Scientist: The target is a type II toxin-antitoxin system death-on-curing family toxin from Brevibacterium: MTIVYLGVEDVIRIHDSEERSGVRDRGILESAVEAPKGGFGGQEYYESLIEKAAALMRGLAQGHPFVDGNKRCAWLSAIVFLQLNDVSIVADQKIAAEFVEITVVKNRGSIAEIAGFLNRHQVLS

The starting nanobody, numbered sequentially along its chain, is: EVQLVESGGGLVQAGGSLRLSCVASGIEDIGDFMAWYRQPPGNERDWVATILGDVPFYADSVKGRFTVSRDNAKNTLYLQMNSLEPEDTATYYCWDEDRNIWGQGTLVTVSS

Here is the predicted structure of the unmutated complex.
Amino acid sequence: MTIVYLGVEDVIRIHDSEERSGVRDRGILESAVEAPKGGFGGQEYYESLIEKAAALMRGLAQGHPFVDGNKRCAWLSAIVFLQLNDVSIVADQKIAAEFVEITVVKNRGSIAEIAGFLNRHQVLS
Amino acid sequence: EVQLVESGGGLVQAGGSLRLSCVASGIEDIGDFMAWYRQPPGNERDWVATILGDVPFYADSVKGRFTVSRDNAKNTLYLQMNSLEPEDTATYYCWDEDRNIWGQGTLVTVSS
């Protein structure tokens, strides 16, 4: 199956839907958007969709590429990335916002911690 | 008491069109992040479309046939469904991500 990735312009559109403060550092934004594809020697660092979403979230939240709204944009971008690849995450908004602010940003959350949170909130039938 | 109520479902022949509505009550504004999901009979609930403000995203299976839109003045989310196929038969639910609430669903049946 071919994975559908978000581009830089997709992430800007997601950010702009709620916050119009603009891009602070385009290089950081590009790095965050490309993080899910990262790899070495033909091997990807992040093989699962959930790990890729975690990489995107971490890059945006910790990298701070926008003037404002980075944490919300990180969350929304991860959720939309997963939706485009047939994975749905449903979480209480206050719980999600607190997770990104505290665990991902303040506590420098790992990919494993972020992926764990996303897995626990995945919608299963 | 915030509620989402879907309507517009029904029986339609393949190739036909339907427009679903999701009306919110008990709040002044629906959330910025609104989505449509569907659950085919005996199957898992599947994502259909998301709208962030006015920016839409679609599942591959409906891209080009379905259009999600919103009317904030009416507190309403819409799903225009064209070129319907029997595989689109499902109960359709709207979801407000900000509040994590779901409607009760509206049934769409597409006959051959």

All structures and binding effects here are computed predictions, not measurements.

Does combining F33H in the binder's CDR1 with D98S and N100D in CDR3 reduce affinity?

Colleague: Yes, predicted affinity falls sharply. Phe33 rests against the target's Leu76, Ile79 and Val80, while the more polar histidine reaches only Leu76. Ser98 trades a salt bridge with target Arg72 for a hydrogen bond to Gln93, and Asp100 meets target Val90. The lost contacts may matter, but no single replacement can be blamed.

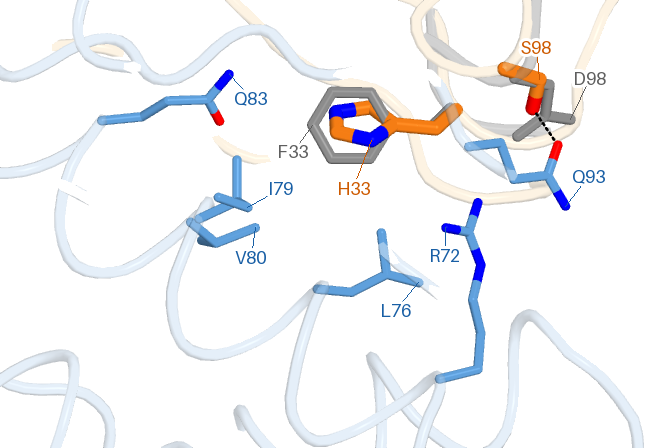
F33H and D98S near target Arg72, Leu76, Ile79, Val80 and Gln93, with old side chains gray, new ones orange and target residues blue. Dashes in these pictures mark polar contacts in a single prediction; some don't hold up in repeat predictions, and the text doesn't count them.

Scientist: Assess whether L52Y with Y58L, both in CDR2, damages binding.

Colleague: It does; predicted binding suffers badly. Leu52 nestles among target Ile14, Ser17 and Leu76, and Tyr58 grazes target Leu84. Tyrosine may be too bulky at 52, but the variant cannot be placed reliably, so its contacts are unknown.

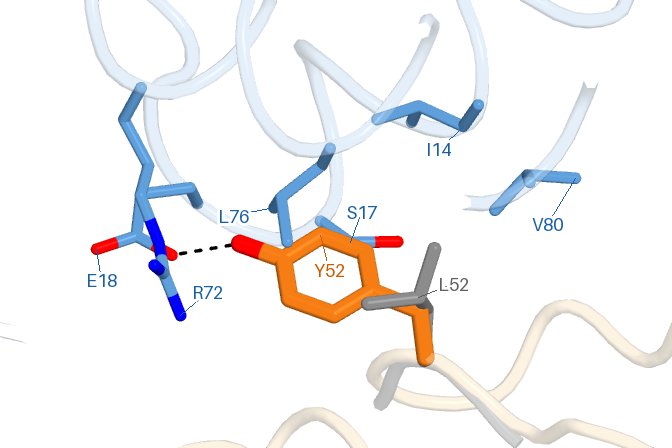
L52Y beside target Ile14, Ser17 and Leu76.

Scientist: L52Y with E97D and N100H in CDR3: keep or toss?

Colleague: Toss; modelled binding is far worse, again without a trustworthy arrangement. Glu97 forms a salt bridge with target Arg72 and a hydrogen bond to Trp75. The shorter aspartate might not reach them, though Tyr52 is equally suspect.

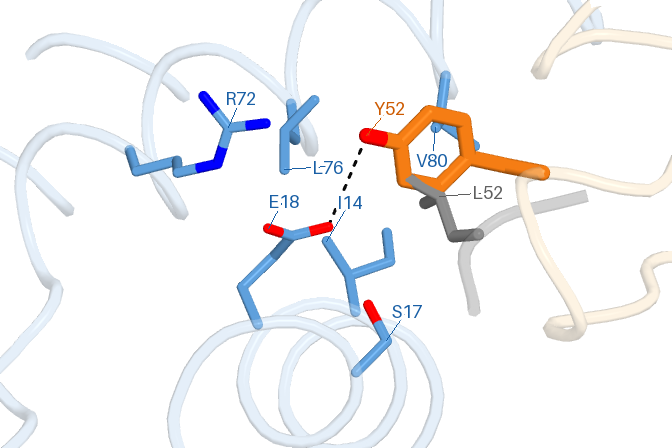
L52Y with target Ile14, Ser17, Arg72 and Leu76.

Scientist: Does F33L alone reduce affinity?

Colleague: Yes, it reduces predicted affinity. Phenylalanine covers the target's Leu76, Ile79 and Val80, whereas leucine only brushes Leu76 and Val80. It probably buries less of this hydrophobic helix face.

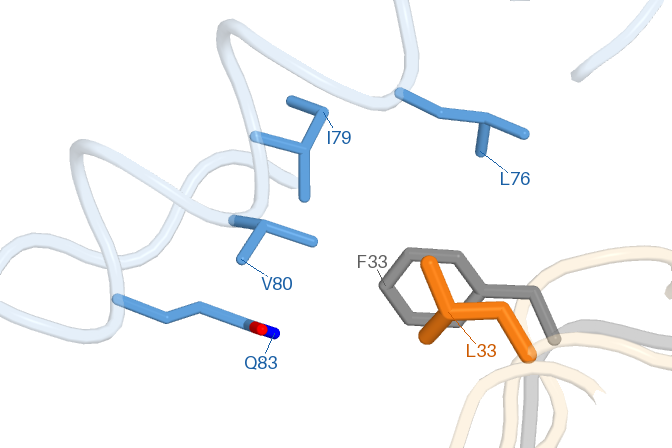
F33L facing target Leu76, Ile79 and Val80.

Scientist: Assess whether D32G in CDR1 with V55L in CDR2 damages binding.

Colleague: It doesn't; predicted binding improves, and this becomes the current lead. Glycine removes a negative charge next to target Glu18. The longer Leu55 retains valine's contact with target Arg13 and also reaches Ile14. Less repulsion, more packing or both could explain the gain.

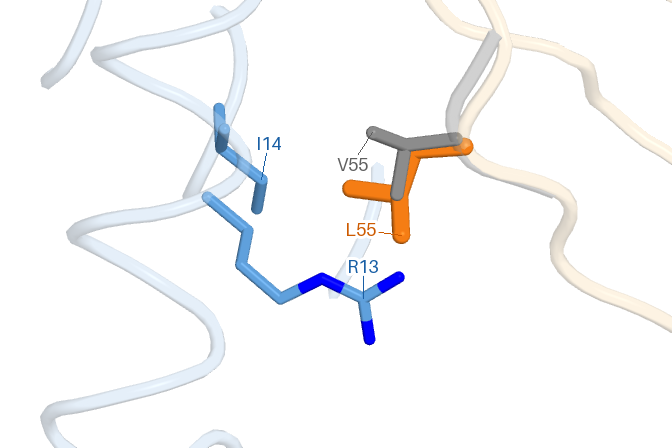
V55L beside target Arg13 and Ile14.

Scientist: L52I: keep or toss, binding-wise?

Colleague: Either. Computed binding is about the same, and the current lead keeps leucine. Isoleucine holds on to target Ile14 while letting go of Ser17 and Leu76, apparently at little cost.

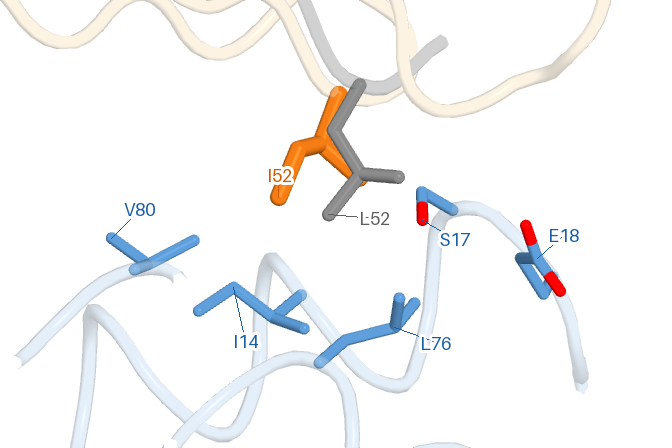
L52I near target Ile14, Ser17 and Leu76.

Scientist: Do F33L, L52I and D98K together reduce affinity?

Colleague: No, they raise predicted affinity, and all three enter the current lead. Leu33 contacts target Leu76, and Ile52 target Ile14. Lys98 lies against target Gln93, giving up aspartate's salt bridge with Arg72 but also its like-charge approach to Glu18. Since neither of the other replacements helps alone, D98K is a plausible contributor, but no variant isolates it.

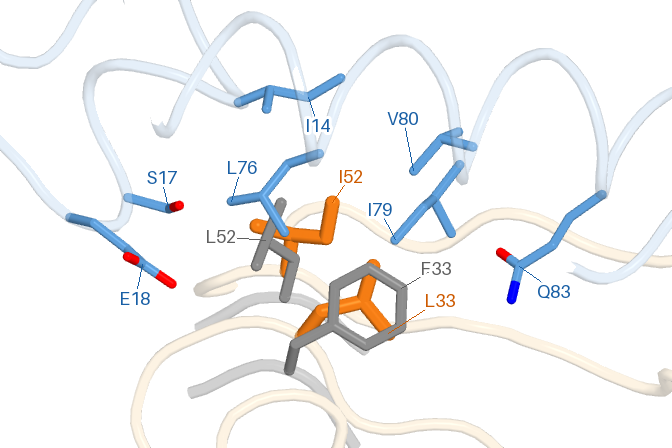
F33L and L52I with target Ile14, Leu76, Ile79 and Val80.

Scientist: Assess whether T50E with Y58N, both in CDR2, damages binding.

Colleague: It does; predicted binding suffers greatly, and no dependable complex emerges. Thr50 hydrogen-bonds to target Gln83, where a longer, charged glutamate may fit poorly. Losing the Tyr58 ring could also matter, despite its faint contact with target Leu84.

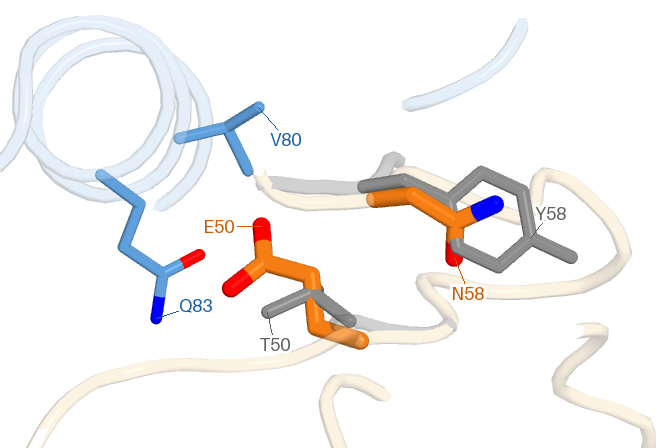
T50E and Y58N laid onto the earlier design's pose, near target Val80 and Gln83.

Scientist: T50I, K98R and N100L: keep or toss?

Colleague: Toss; expected binding worsens sharply. Ile50 exchanges the hydrogen bond to target Gln83 for packing against Val80 and Gln83. Arg98 pairs with target Glu18 but approaches the positive Arg72, and Leu100 leans on target Ala91 and Asp92. The lost bond and new repulsion may outweigh the added packing.

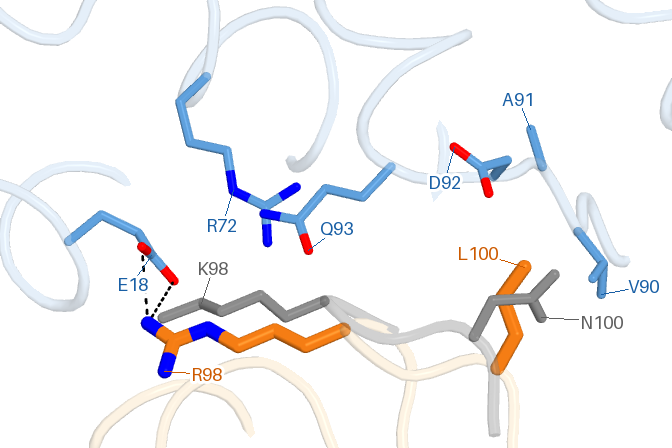
K98R and N100L near target Glu18, Arg72, Ala91 and Asp92.

Scientist: Do G53T and F57Y in CDR2, together with E97S, reduce affinity?

Colleague: Yes, predicted affinity drops steeply, and the binder shifts. Ser97 has only a backbone hydrogen bond with target Arg72, losing the salt bridge and the Trp75 and Ile79 contacts. Tyr57 bonds to target Asp10 but leaves Ile14 and Val80, while Thr53 finds no stable partner. Framework Tyr37 also parts from target Ser88, so several losses could contribute.

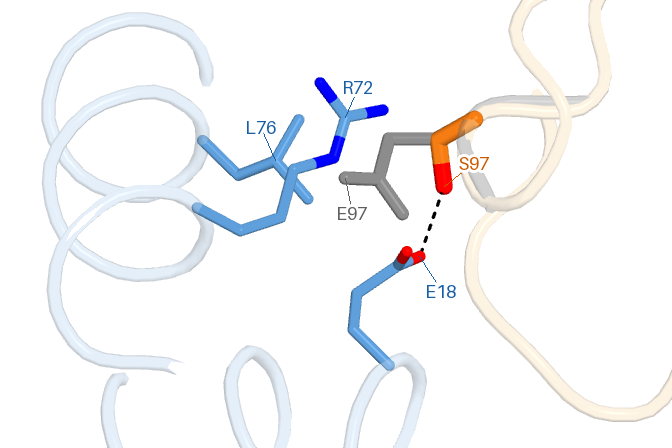
E97S near target Glu18, Arg72 and Leu76, with the old binder laid onto the new pose.

Scientist: Assess whether I52Q with N100H damages binding.

Colleague: It does; modelled binding suffers. Gln52 keeps the contact with target Ile14 and adds hydrogen bonds to its backbone, Ser17 and Glu18. His100 sits more firmly than asparagine on the target's Val90, Ala91 and Asp92. These gains don't explain the decline, though stripping water from polar groups may cost more than the new bonds repay.

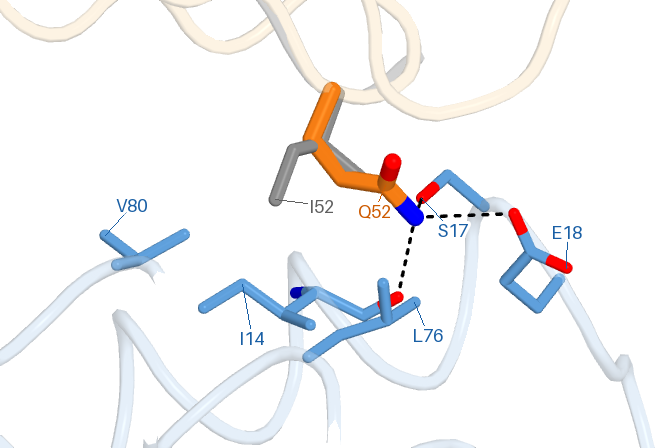
I52Q beside target Ile14, Ser17 and Glu18.

Scientist: N100R alone: keep or toss?

Colleague: Toss; predicted binding is much worse. Asparagine only skims the target loop, while arginine forms a salt bridge with its Asp92. However, the binder's Tyr37 loses its hydrogen bond to target Ser88, so accommodating the long side chain may disturb the neighbouring interface.

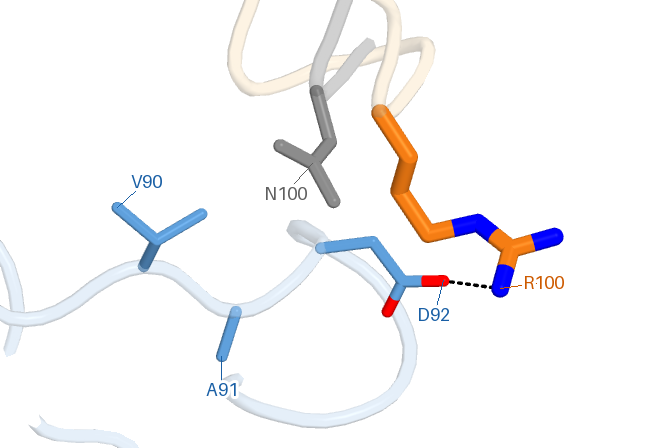
N100R by target Val90, Ala91 and Asp92.

Scientist: Does K98H reduce affinity?

Colleague: No, it leaves predicted affinity about as is, and Lys98 stays. Both side chains rest against target Gln93. Histidine is mostly neutral, which suggests that a positive charge is not essential here.

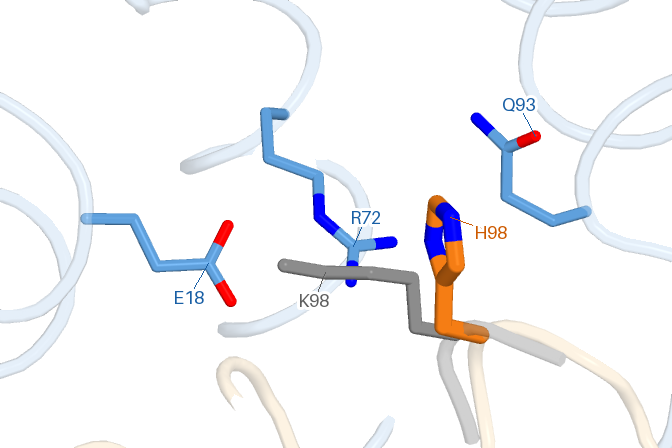
K98H with target Glu18, Arg72 and Gln93.

Scientist: Assess whether P56T in CDR2 damages binding.

Colleague: It doesn't; computed binding improves, and Thr56 joins the current lead. Neither residue makes lasting contact with the target, but Ile52 now reaches target Ser17, and Asn100 settles against target Ala91. The effect seems indirect, perhaps because removing proline's backbone constraint lets the loop adjust.

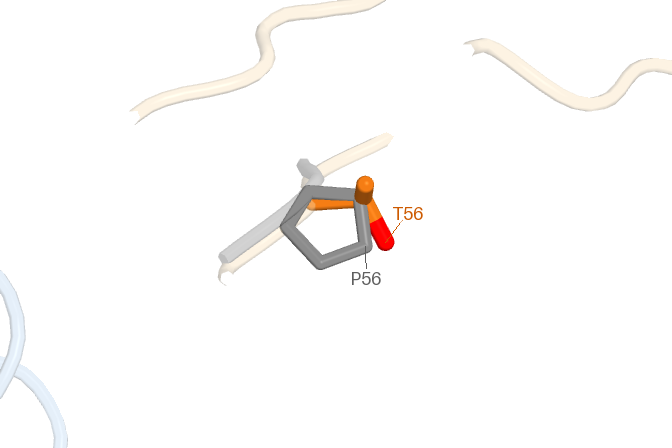
P56T, with no target residue close enough to be drawn.

Scientist: L33G with W95P and K98Y in CDR3: keep or toss?

Colleague: Toss; predicted binding deteriorates severely, with no credible placement on the target. Glycine removes the side chain touching target Leu76, and proline replaces the large ring against target Val90 and may distort the backbone. Lys98 has only marginal contacts in the current lead, and tyrosine's effect there cannot be separated out.

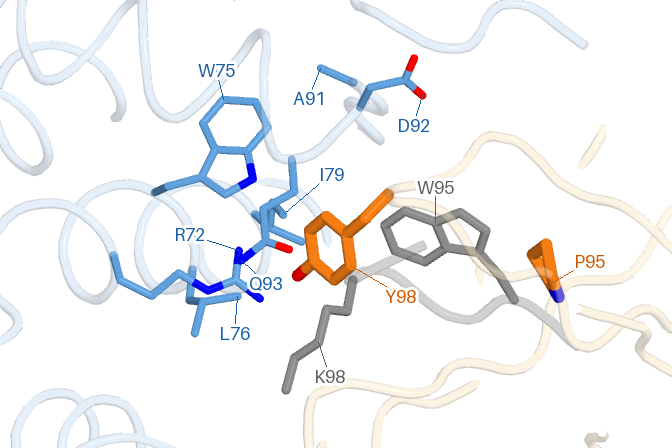
K98Y and W95P laid onto the earlier design's pose, near target Arg72, Trp75, Ile79 and Gln93.

Scientist: Does A35I in CDR1, with Y58L and K98R, reduce affinity?

Colleague: Yes, the predicted loss is large. Ile35 gains packing against target Gln83, while Leu58 loses tyrosine's light touch on target Leu84. Arg98 again bridges to target Glu18 while nearing Arg72, and Asn100 loses its packing with target Ala91 and its bond to Asp92. Repulsion may contribute, but K98R never appears alone.

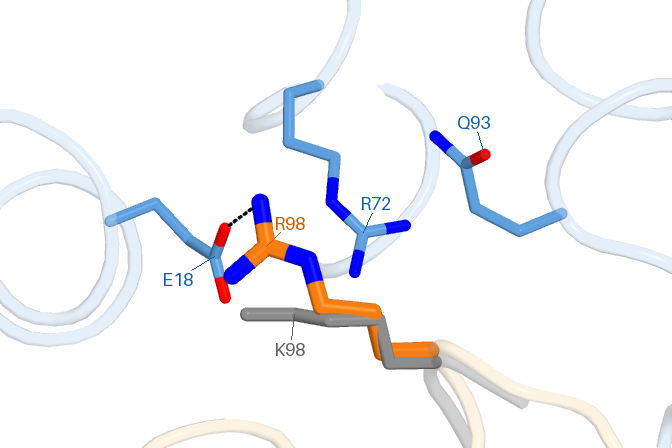
K98R near target Glu18, Arg72 and Gln93.

Scientist: Assess whether G32Y with Y58V damages binding.

Colleague: It does; expected binding suffers. Where glycine hardly reaches the target, Tyr32 lies against its Ser17 and Glu18 and bonds to the Ser17 backbone. Val58, like tyrosine, only grazes target Leu84. Meanwhile Ile52 loses target Ser17, and Asn100 its bond to target Asp92, so the new contacts may come at the expense of better ones.

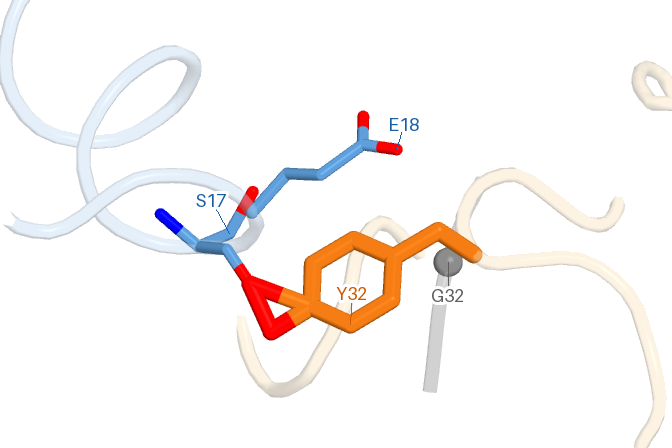
G32Y beside target Ser17 and Glu18.

Scientist: I52M: keep or toss?

Colleague: Either. Predicted binding is essentially unaffected, so Ile52 stays. Methionine keeps target Ile14 and Ser17 but not Leu76, and a flexible hydrophobic side chain of similar size seems to serve about as well.

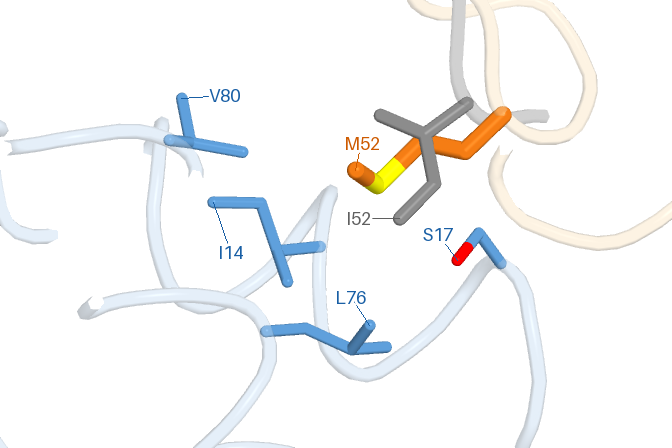
I52M near target Ile14, Ser17 and Leu76.

Scientist: Which design is best overall?

Colleague: The one carrying D32G, F33L, L52I, V55L, P56T and D98K. It is predicted to bind far better than the start, with a confidently modelled interface: EVQLVESGGGLVQAGGSLRLSCVASGIEDIGGLMAWYRQPPGNERDWVATIIGDLTFYADSVKGRFTVSRDNAKNTLYLQMNSLEPEDTATYYCWDEKRNIWGQGTLVTVSS

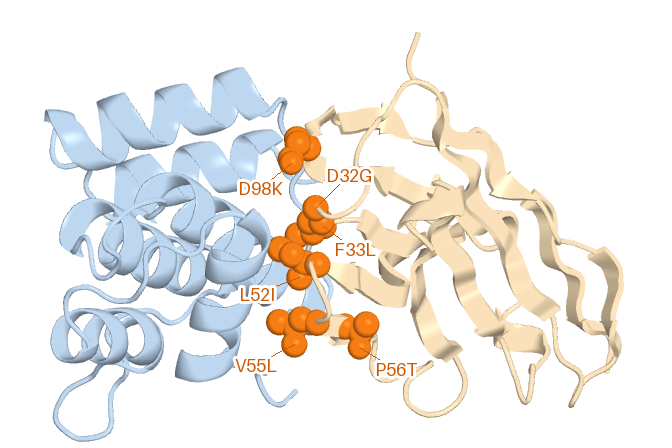
The whole final complex, with the target pale blue, the binder pale orange and side chains that differ from the start as orange spheres.

Scientist: What does this target want from a binder?

Colleague: The predictions favor hydrophobic side chains against its helices: binder Leu33 on Leu76, Phe57 on Val80 and Leu84, and Leu55 along Arg13. At 33, phenylalanine beats leucine when compared alone. At 52, leucine, isoleucine or methionine suits target Ile14. The binder's Trp47 and Trp95 add packing against target Leu84 and Val90, respectively.

The favored designs also preserve polar links from binder to target: Glu97 to Arg72 and Trp75, Thr50 to Gln83, and Tyr37 to Gln83 and Ser88. Asn100, which ends up bonded to target Asp92, is best retained. Near target Glu18, the predictions lean toward glycine at 32 and lysine or histidine at 98, though the aspartates are only removed alongside other replacements. Threonine is preferred to proline at 56.

They disfavor arginine at 100. Less certainly, because the evidence comes from combinations, they argue against tyrosine or glutamine at 52, arginine at 98, and replacing Thr50, Tyr58, Trp95 or Glu97. An extra salt bridge or hydrogen bond is no guarantee of better predicted binding, particularly when an existing contact is lost.